The target is a metalloregulator ArsR/SmtB family transcription factor from Pseudomonadota.

Target sequence: MDMKQMEKNSAQAVTVLKAMANERRLQILCLLLETELSVGQLSQQLDLSQSALSQHLAWLRRDGLVDTRKEAQTVYYSLKSREVKALIAVLHQLYCE

Starting antibody Fv, with heavy and light chains each numbered sequentially: VH: QVQLQQSGAELVRPGTSVKISCKASGYNFIRYAMGWVKQRPGHGLEWIGDILPSIGLTNYNEKFKGKATLTADTSSSTAYMQLSSLTSEDSAVYFCATGYLPLKYWGQGTTLTVSS VL: DIQMTQSSSSFSVSLGDRTTITCKASEDVYGVVAWFQQKPGNAPRLLISGFGKLQTGVPSRFSGSGSGKDYTLSITSLQTEDVATYYCQQSFVKPITFGGGTKLEIK

Predicted starting complex, target first:
Amino acid sequence: MDMKQMEKNSAQAVTVLKAMANERRLQILCLLLETELSVGQLSQQLDLSQSALSQHLAWLRRDGLVDTRKEAQTVYYSLKSREVKALIAVLHQLYCE
Amino acid sequence: QVQLQQSGAELVRPGTSVKISCKASGYNFIRYAMGWVKQRPGHGLEWIGDILPSIGLTNYNEKFKGKATLTADTSSSTAYMQLSSLTSEDSAVYFCATGYLPLKYWGQGTTLTVSS
Amino acid sequence: DIQMTQSSSSFSVSLGDRTTITCKASEDVYGVVAWFQQKPGNAPRLLISGFGKLQTGVPSRFSGSGSGKDYTLSITSLQTEDVATYYCQQSFVKPITFGGGTKLEIK
């Protein structure tokens, strides 16, 4: 891997790590390990208002940690990639037992 | 300490249904999924599915859709699995287990025997 | 679905010997593989969780390693209480799947 590719990969990793550096966003990502969840389902699990939760989800989506799909009038969130899922699985294993 | 106490052994006839219970204690029951696993002699372990009690969200292994129905009663911290249209292929030990990465805490198992 | 394959269904091993049990995933599971010990009449007991993490109360002679699709459980000095069936499990994606099991016996 040349130095230009290493710099691009590091910038992507830093973006992911910065998006994860919040207790609520990390909790959201851990819940999404198991299955996709709607905003309402996440709000119920986290005891967090839907407006506050939506701000965190917008951050996670902007930075490429989650994806959405729409079914009727409900939006479901899931982890965007296997790489994000693997990273969250490590953290879950180390801290969420 | 986490404890999962399952209901006792069942001897039932083909074509009937059975409901196995799993009473949980020692953790926040509603916040963590409860899984179910089937074990037949010589066939290893098969994950049936799980339920998240707080919202009733279920995930089923495709093999068990239509066979198993998972429910939970949050007031009693008890998960249930109903098995329908029983055949001899359903004779097995069934475990409840909690945890996802991996299934960490297991009930003692419930032996189901389907005999005509 | 991700298949987990344990190629050996049983081993006969001498006391005090080192043994390894292997598990192959049909797809990359990124280290999210656990190992269970099961003795007749009992529920499976978690020994090693994802990324080789040894569980509390499990002897240090047990270790887990591997990456990608290939994972191993090692027992460095076999004891009589280690006679059991061992299962690998992936939980990276649902459905959660198990290997077919490997029974350890004493020669």

All structures and changes in binding here are computed predictions, not measurements.

## Round 1

We change heavy I to V at position 55 and Y to F at 100, plus light Y to R at 30 and V to Y at 93. In that order, the old residues touch target Q41 and Q44, L33 and E34, R82 and A86, and, faintly, K85.

I'd call this set a heavy loser for predicted binding. No reliable pose emerges. Phenylalanine lacks the hydroxyl that presumably bonds to the target's L33 backbone, but any of the four substitutions could be responsible.

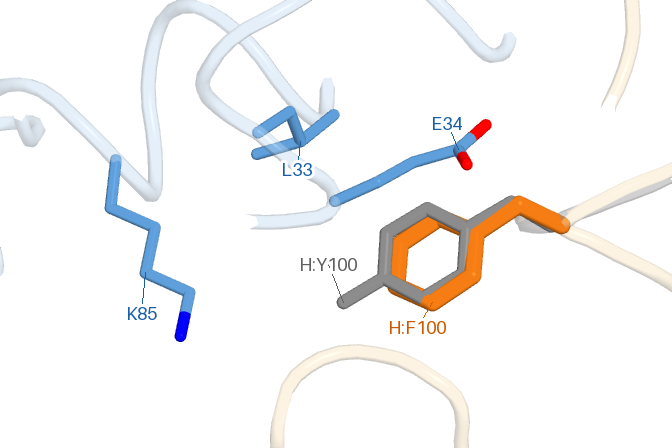
Heavy Y to F at position 100 near target L33, E34 and K85, with the old side chain gray, the new orange and the target blue. Throughout, dashed lines are the polar contacts of just the one model drawn; only those that persist from model to model count as bonds in the text.

## Round 2

We try heavy I to P at position 55 and light K to I at 94. The isoleucine rests against target Q41 and Q44, while the lysine hydrogen-bonds to E34's backbone.

Predicted consequence: greatly weakened binding. The pose is uncertain; proline may distort its loop, and isoleucine cannot supply lysine's side-chain bond.

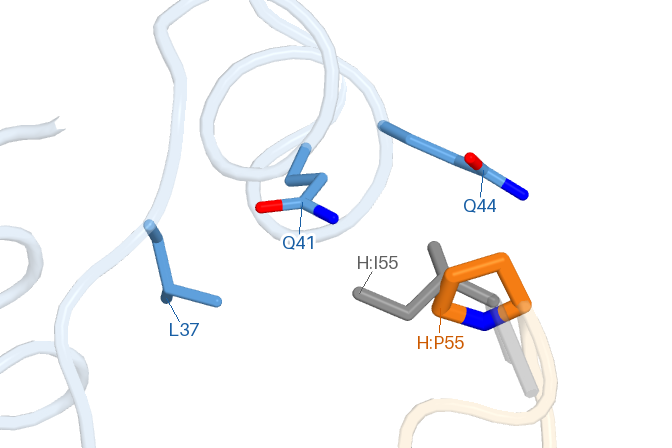
Heavy I to P at position 55, overlaid on the earlier pose, with target L37, Q41 and Q44.

## Round 3

Heavy A to E at position 33 and S to V at 54 accompany light Y to R at 30 and V to K at 93. The originals respectively graze target E34, hydrogen-bond to Q45, cover R82 and A86, and graze K85.

Computed outcome: a strongly destabilized complex, with no dependable pose. Placing like charges near target E34, R82 and K85 may cause repulsion.

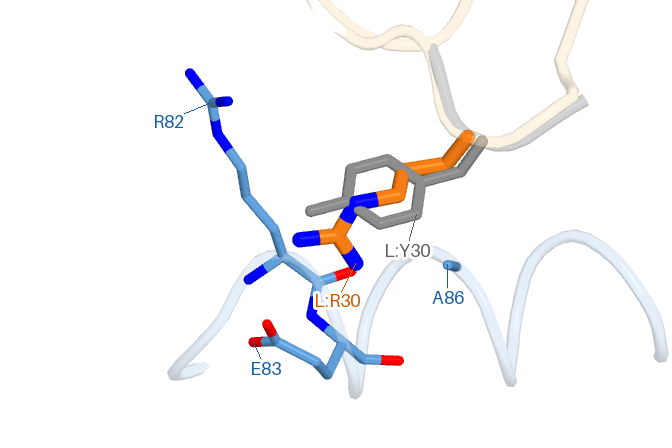
Light Y to R at position 30, overlaid on the earlier pose, with target R82, E83 and A86.

## Round 4

We change heavy R to Y at position 31, I to L at 55 and Y to N at 100, plus light Y to G at 30. The arginine bonds to target Q45's backbone and pairs with D47; the others make the contacts given in round 1.

I'd expect this combination to be a loser for binding. Without a trustworthy pose, the lost salt bridge and aromatic packing are only possible causes.

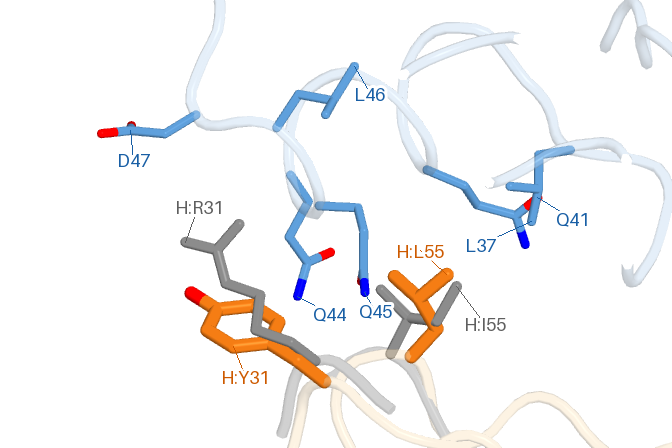
Heavy I to L at position 55 and R to Y at 31, with target L37, Q41, Q44, Q45 and D47.

## Round 5

Light E to Y at position 27 replaces a salt-bridge partner of target R82, and light G to K at 50 replaces a glycine brushing Q93.

Modelled consequence: much weaker binding. The antibody cannot be placed reliably; a lost charge pair or crowding by lysine could contribute.

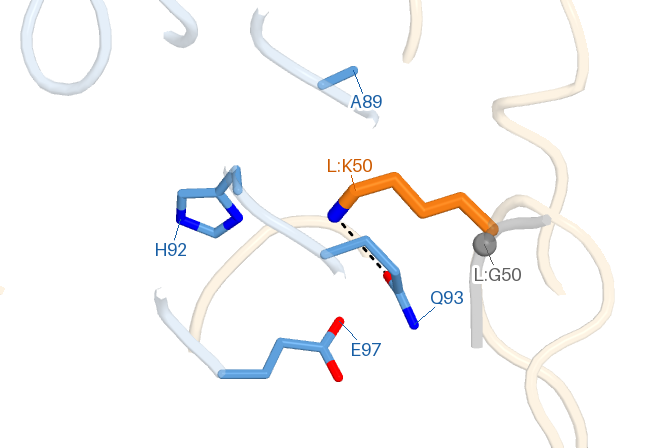
Light G to K at position 50, with target A89, H92, Q93 and E97.

## Round 6

We try heavy R to M at position 31 and light F to V at 51. The arginine engages target Q45 and D47, and the phenylalanine covers A89, V90 and Q93.

The predicted outcome leaves the complex about as stable, so the starting design remains our template. Methionine leans on target Q45, while valine finds no lasting contact. Light S49 loses its bond to target Q93, but light K53 gains one to E97's backbone, perhaps compensating.

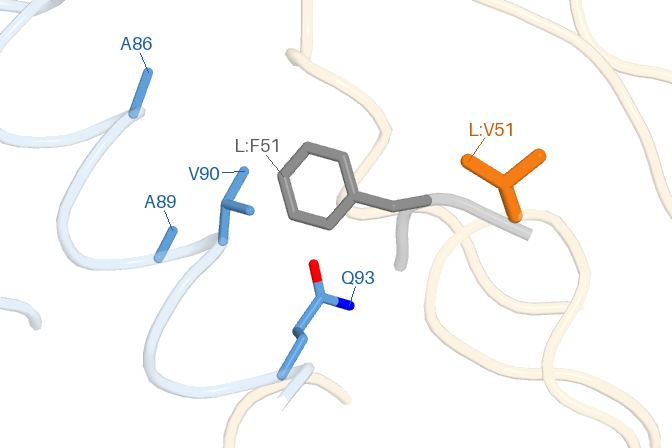
Light F to V at position 51, with target A86, A89, V90 and Q93.

## Round 7

Heavy R to Y at position 31, I to N at 55 and Y to N at 100 revisit the contacts around target D47, Q41 and L33. Light K to T at 53 replaces a residue bonded to target Q93's backbone.

I'd call these substitutions big losers for predicted binding. No credible pose results, though small polar asparagines may replace the original packing poorly.

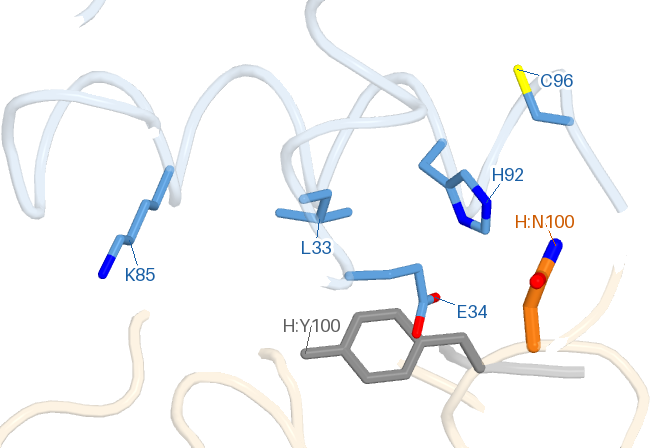
Heavy Y to N at position 100, with target L33, E34, K85, H92 and C96.

## Round 8

We pair heavy I to V at position 55 with light F to L at 92. The isoleucine touches target Q41 and Q44; the phenylalanine lies against R82, K85 and A86, its backbone bonded to K85.

Predicted consequence: strengthened binding, and this becomes the template. Valine keeps target Q41, and leucine keeps all three packing partners without the bond. Light Y30, V32 and G50 gain contacts with target E83, A86 and Q93, suggesting that smaller hydrophobic residues let their neighbors settle closer.

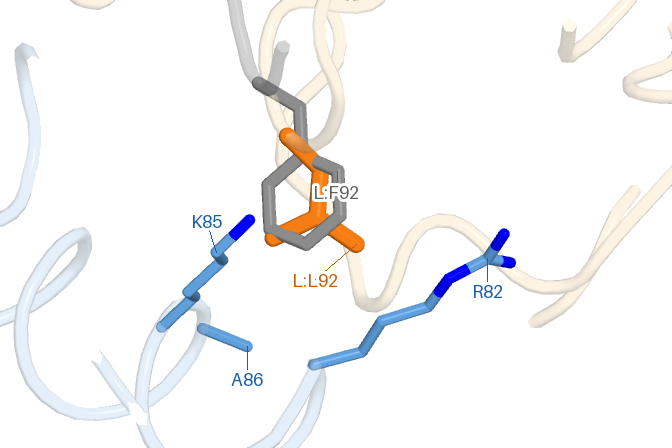
Light F to L at position 92, with target R82, K85 and A86.

## Round 9

We change heavy N to S at position 59, Y to R at 100 and P to K at 102, plus light Y to K at 30. Respectively, these residues bond to target T35, touch L33 and E34, lack stable contacts, and cover R82, E83 and A86 while bonding to E83.

Computed outcome: a destabilized complex. Heavy R100 and light K30 form salt bridges with target E34 and E83, but heavy S59 only grazes T35, and heavy K102 only grazes Q93 and E97. The new charge pairs apparently fail to repay the lost bonding and packing.

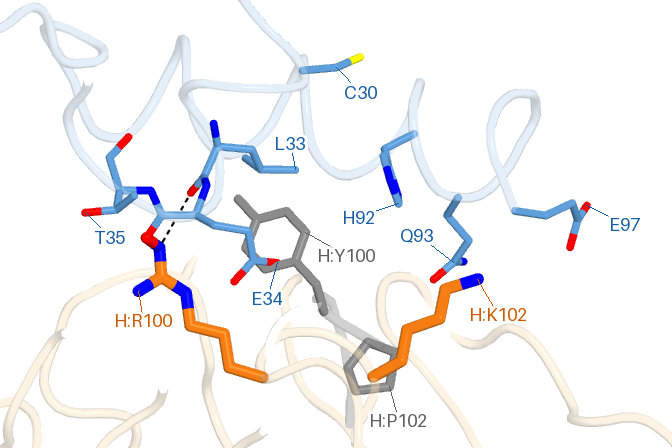
Heavy Y to R at position 100 and P to K at 102, with target L33, E34, Q93 and E97.

## Round 10

Heavy L to V at position 57 and light V to L at 32 alter residues resting on target T35 and A86, respectively.

I'd call the pair a predicted winner, and both enter the template. Each keeps its partner, and the longer leucine also reaches target A89, perhaps filling space better. The gain comes despite light S49, F51 and L92 losing contacts.

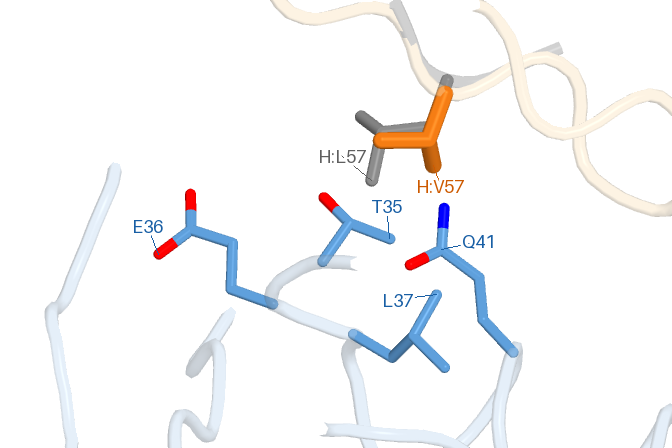
Heavy L to V at position 57, with target T35, E36, L37 and Q41.

## Round 11

We try heavy R to K at position 31, S to G at 54 and G to S at 56, plus light Y to K at 30. The arginine now only brushes target E34, the serine bonds to Q44 and Q45, the glycine has no regular partner, and the tyrosine covers R82, E83 and A86.

Expected consequence: stronger binding, so all four carry forward. Heavy K31 bonds to target Q45's backbone, heavy G54 retains the backbone bond to Q44, and heavy S56 stays unengaged. Light K30 forms a salt bridge with target E83, as it does in the unsuccessful round 9. New contacts from heavy I30, L52 and V55 may therefore matter too.

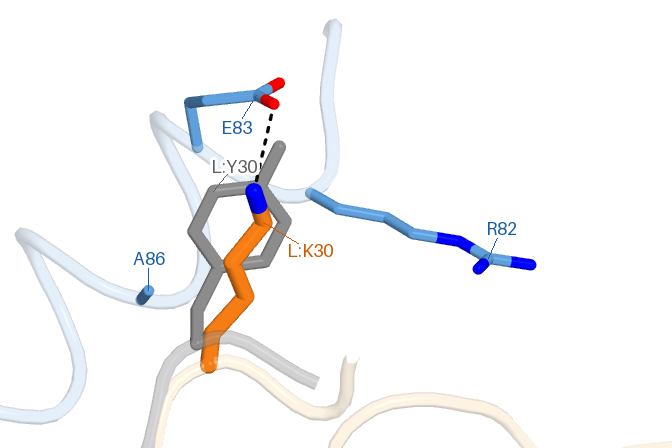
Light Y to K at position 30, with target R82, E83 and A86.

## Round 12

Heavy Y to K at position 100 replaces a ring touching target L33, E34 and K85 and bonded to K85. Light I to Y at 96 enlarges a residue without stable target contact.

Predicted outcome: a severely destabilized complex. The pose shifts, putting the lysine by target H92 and E97 while the new tyrosine finds no partner. Heavy-chain contacts with target T35, L37 and Q45 are lost, plausibly explaining the drop.

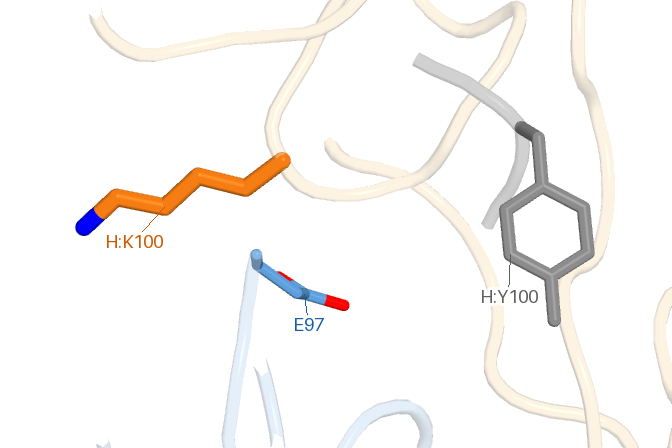
Heavy Y to K at position 100 near target E97, with the old binder overlaid on the new pose.

## Round 13

Heavy Y to K at position 100 returns, replacing the same ring, alongside heavy I to A at 30, whose backbone bonds to target Q45.

I'd call this neutral for predicted binding, and the template stays. Alanine preserves the backbone bond. Lysine bonds to target C30's backbone and lies along L33, E34 and H92, apparently a fair exchange for tyrosine here.

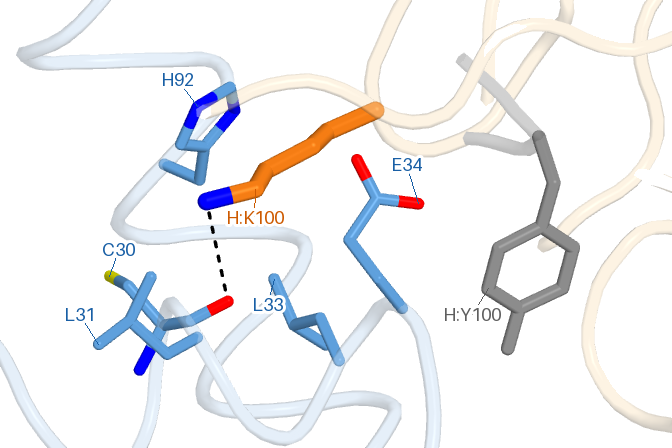
Heavy Y to K at position 100 near target C30, L33, E34 and H92, with the old binder overlaid on the new pose.

## Round 14

We combine heavy I to A at position 30, heavy Y to K at 100 and light I to Y at 96, whose original contacts we have just seen, with heavy A to Q at 33, where alanine skims target E34.

Computed consequence: strengthened binding, giving a new template. Heavy A30 now only grazes target Q45, and heavy K100 makes its round 13 contacts. Heavy Q33 and L101 press against target E34, while light Y96 hydrogen-bonds to E34 and K85. Given rounds 12 and 13, the substitutions probably cooperate to enclose that glutamate.

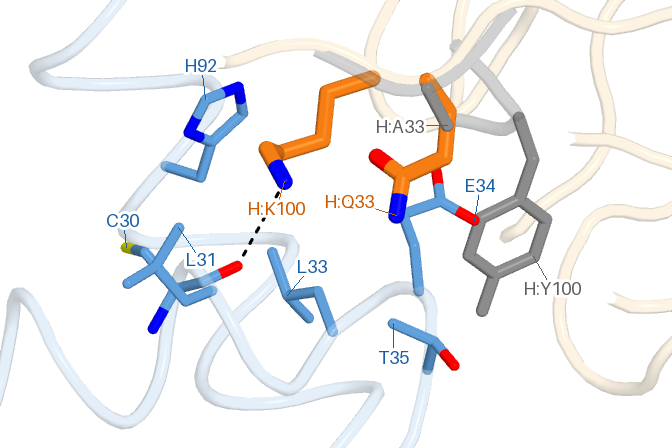
Heavy Y to K at position 100 and A to Q at 33 near target C30, L33, E34 and H92, with the old binder overlaid on the new pose.

## Round 15

Heavy Y to S at position 32 and light G to N at 52 change residues without persistent target contacts.

The modelled outcome leaves stability essentially unchanged, and neither is kept. Some neighboring contacts rearrange, but neither newcomer engages the target, which probably explains the tolerance.

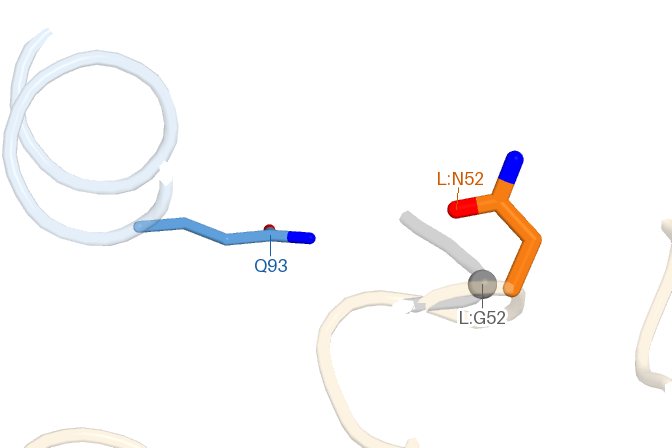
Light G to N at position 52, with target Q93.

## Round 16

We try heavy K to M at position 31 and G to F at 99, plus light K to R at 30 and S to K at 49. The originals respectively bond to target Q45, graze E34, pair with E83 and bond to Q93.

I'd call the set a predicted loser. Arginine keeps the salt bridge and lysine bonds to target Q93's backbone, but methionine only brushes L31 and Q45, and phenylalanine finds no partner. Heavy K100 and L101 lose some packing, perhaps disturbed by the adjacent bulk.

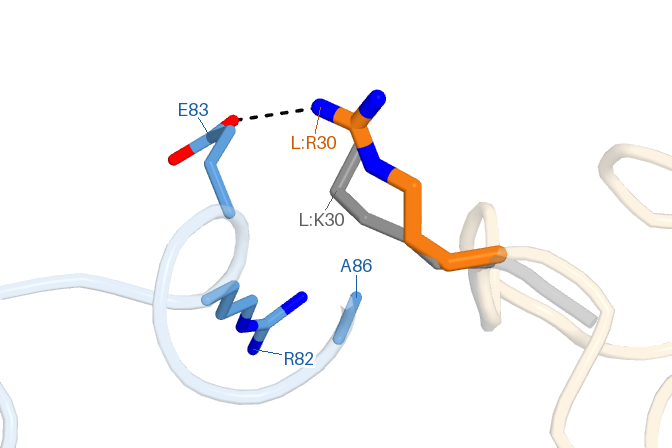
Light K to R at position 30, with target R82, E83 and A86.

## Round 17

Heavy K to H at position 31 and V to I at 55 alter contacts with target Q41, Q44 and Q45. Light L to R at 92 replaces a residue touching target R82 and K85, and light K to P at 94 replaces E34's salt-bridge partner.

Predicted consequence: sharply weakened binding. The pose is unresolved, but arginine could repel target R82, and proline cannot balance E34's charge.

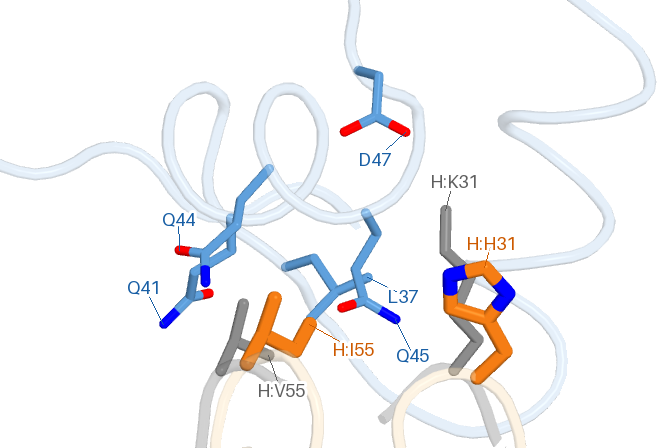
Heavy V to I at position 55 and K to H at 31, overlaid on the earlier pose, with target Q41, Q44, Q45 and D47.

## Round 18

We change heavy K to Q at position 31 and G to Y at 54, which bond to target Q45 and Q44. We add light Q to N at 55, an unengaged site, and light S to W at 91, whose backbone bonds to target K85.

Computed outcome: a less stable complex. Tyrosine meets target Q44 and Q45, and tryptophan keeps the bond while reaching A89 and Q93. Glutamine merely grazes target Q45, and asparagine stays unengaged. Heavy K100 loses target C30 and L33, so the added rings may displace useful contacts.

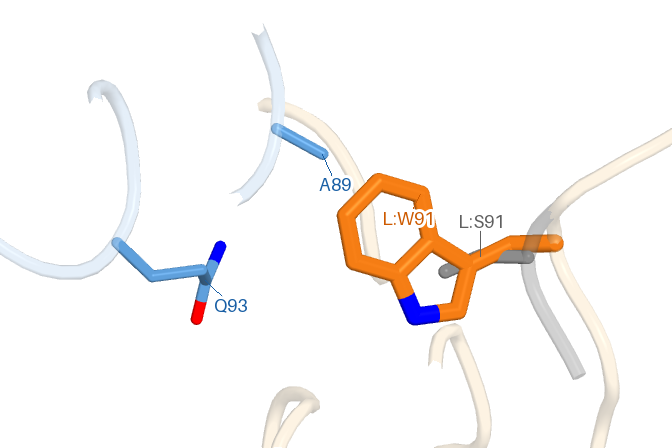
Light S to W at position 91, with target A89 and Q93.

## What the target wants

The best design is the round 14 template, predicted to bind far better than the start. It carries the substitutions from rounds 8, 10, 11 and 14.

Final sequence: VH: QVQLQQSGAELVRPGTSVKISCKASGYNFAKYQMGWVKQRPGHGLEWIGDILPGVSVTNYNEKFKGKATLTADTSSSTAYMQLSSLTSEDSAVYFCATGKLPLKYWGQGTTLTVSS VL: DIQMTQSSSSFSVSLGDRTTITCKASEDVKGLVAWFQQKPGNAPRLLISGFGKLQTGVPSRFSGSGSGKDYTLSITSLQTEDVATYYCQQSLVKPYTFGGGTKLEIK

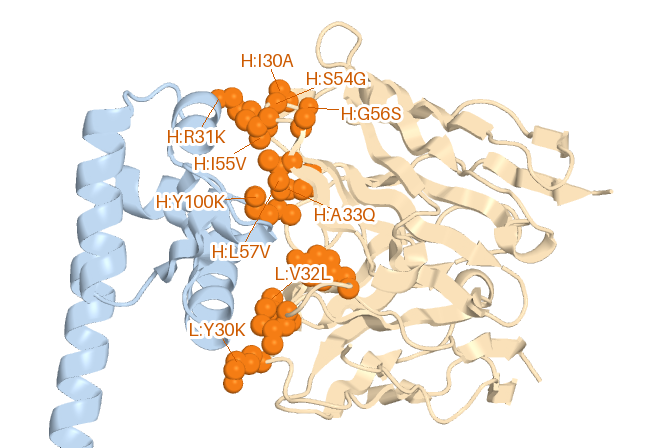
The final complex, with the target pale blue, the binder pale orange and side chains differing from the start as orange spheres.

The predictions favor surrounding target E34 with side chains that combine packing and polar groups: glutamine at heavy 33, lysine at heavy 100 and light 94, and tyrosine at light 96, supported by heavy L101. Treat these as a set, since the heavy lysine and light tyrosine fare badly when introduced as a bare pair.

They also favor compact hydrophobic residues: valines at heavy 55 and 57 against the target's T35 to Q45 stretch, and leucines at light 32 and 92 along its R82 to A89 helix. Complementary charges complete the interface, with light E27, K30 and K53 meeting target R82, E83 and E97.

The predictions argue against combinations that put proline at heavy 55 or light 94, remove light K94 or E27, or add bulk at heavy G54, heavy G99 or light G50. Because every round changes several residues, these preferences are firmer for the combinations than for any single substitution.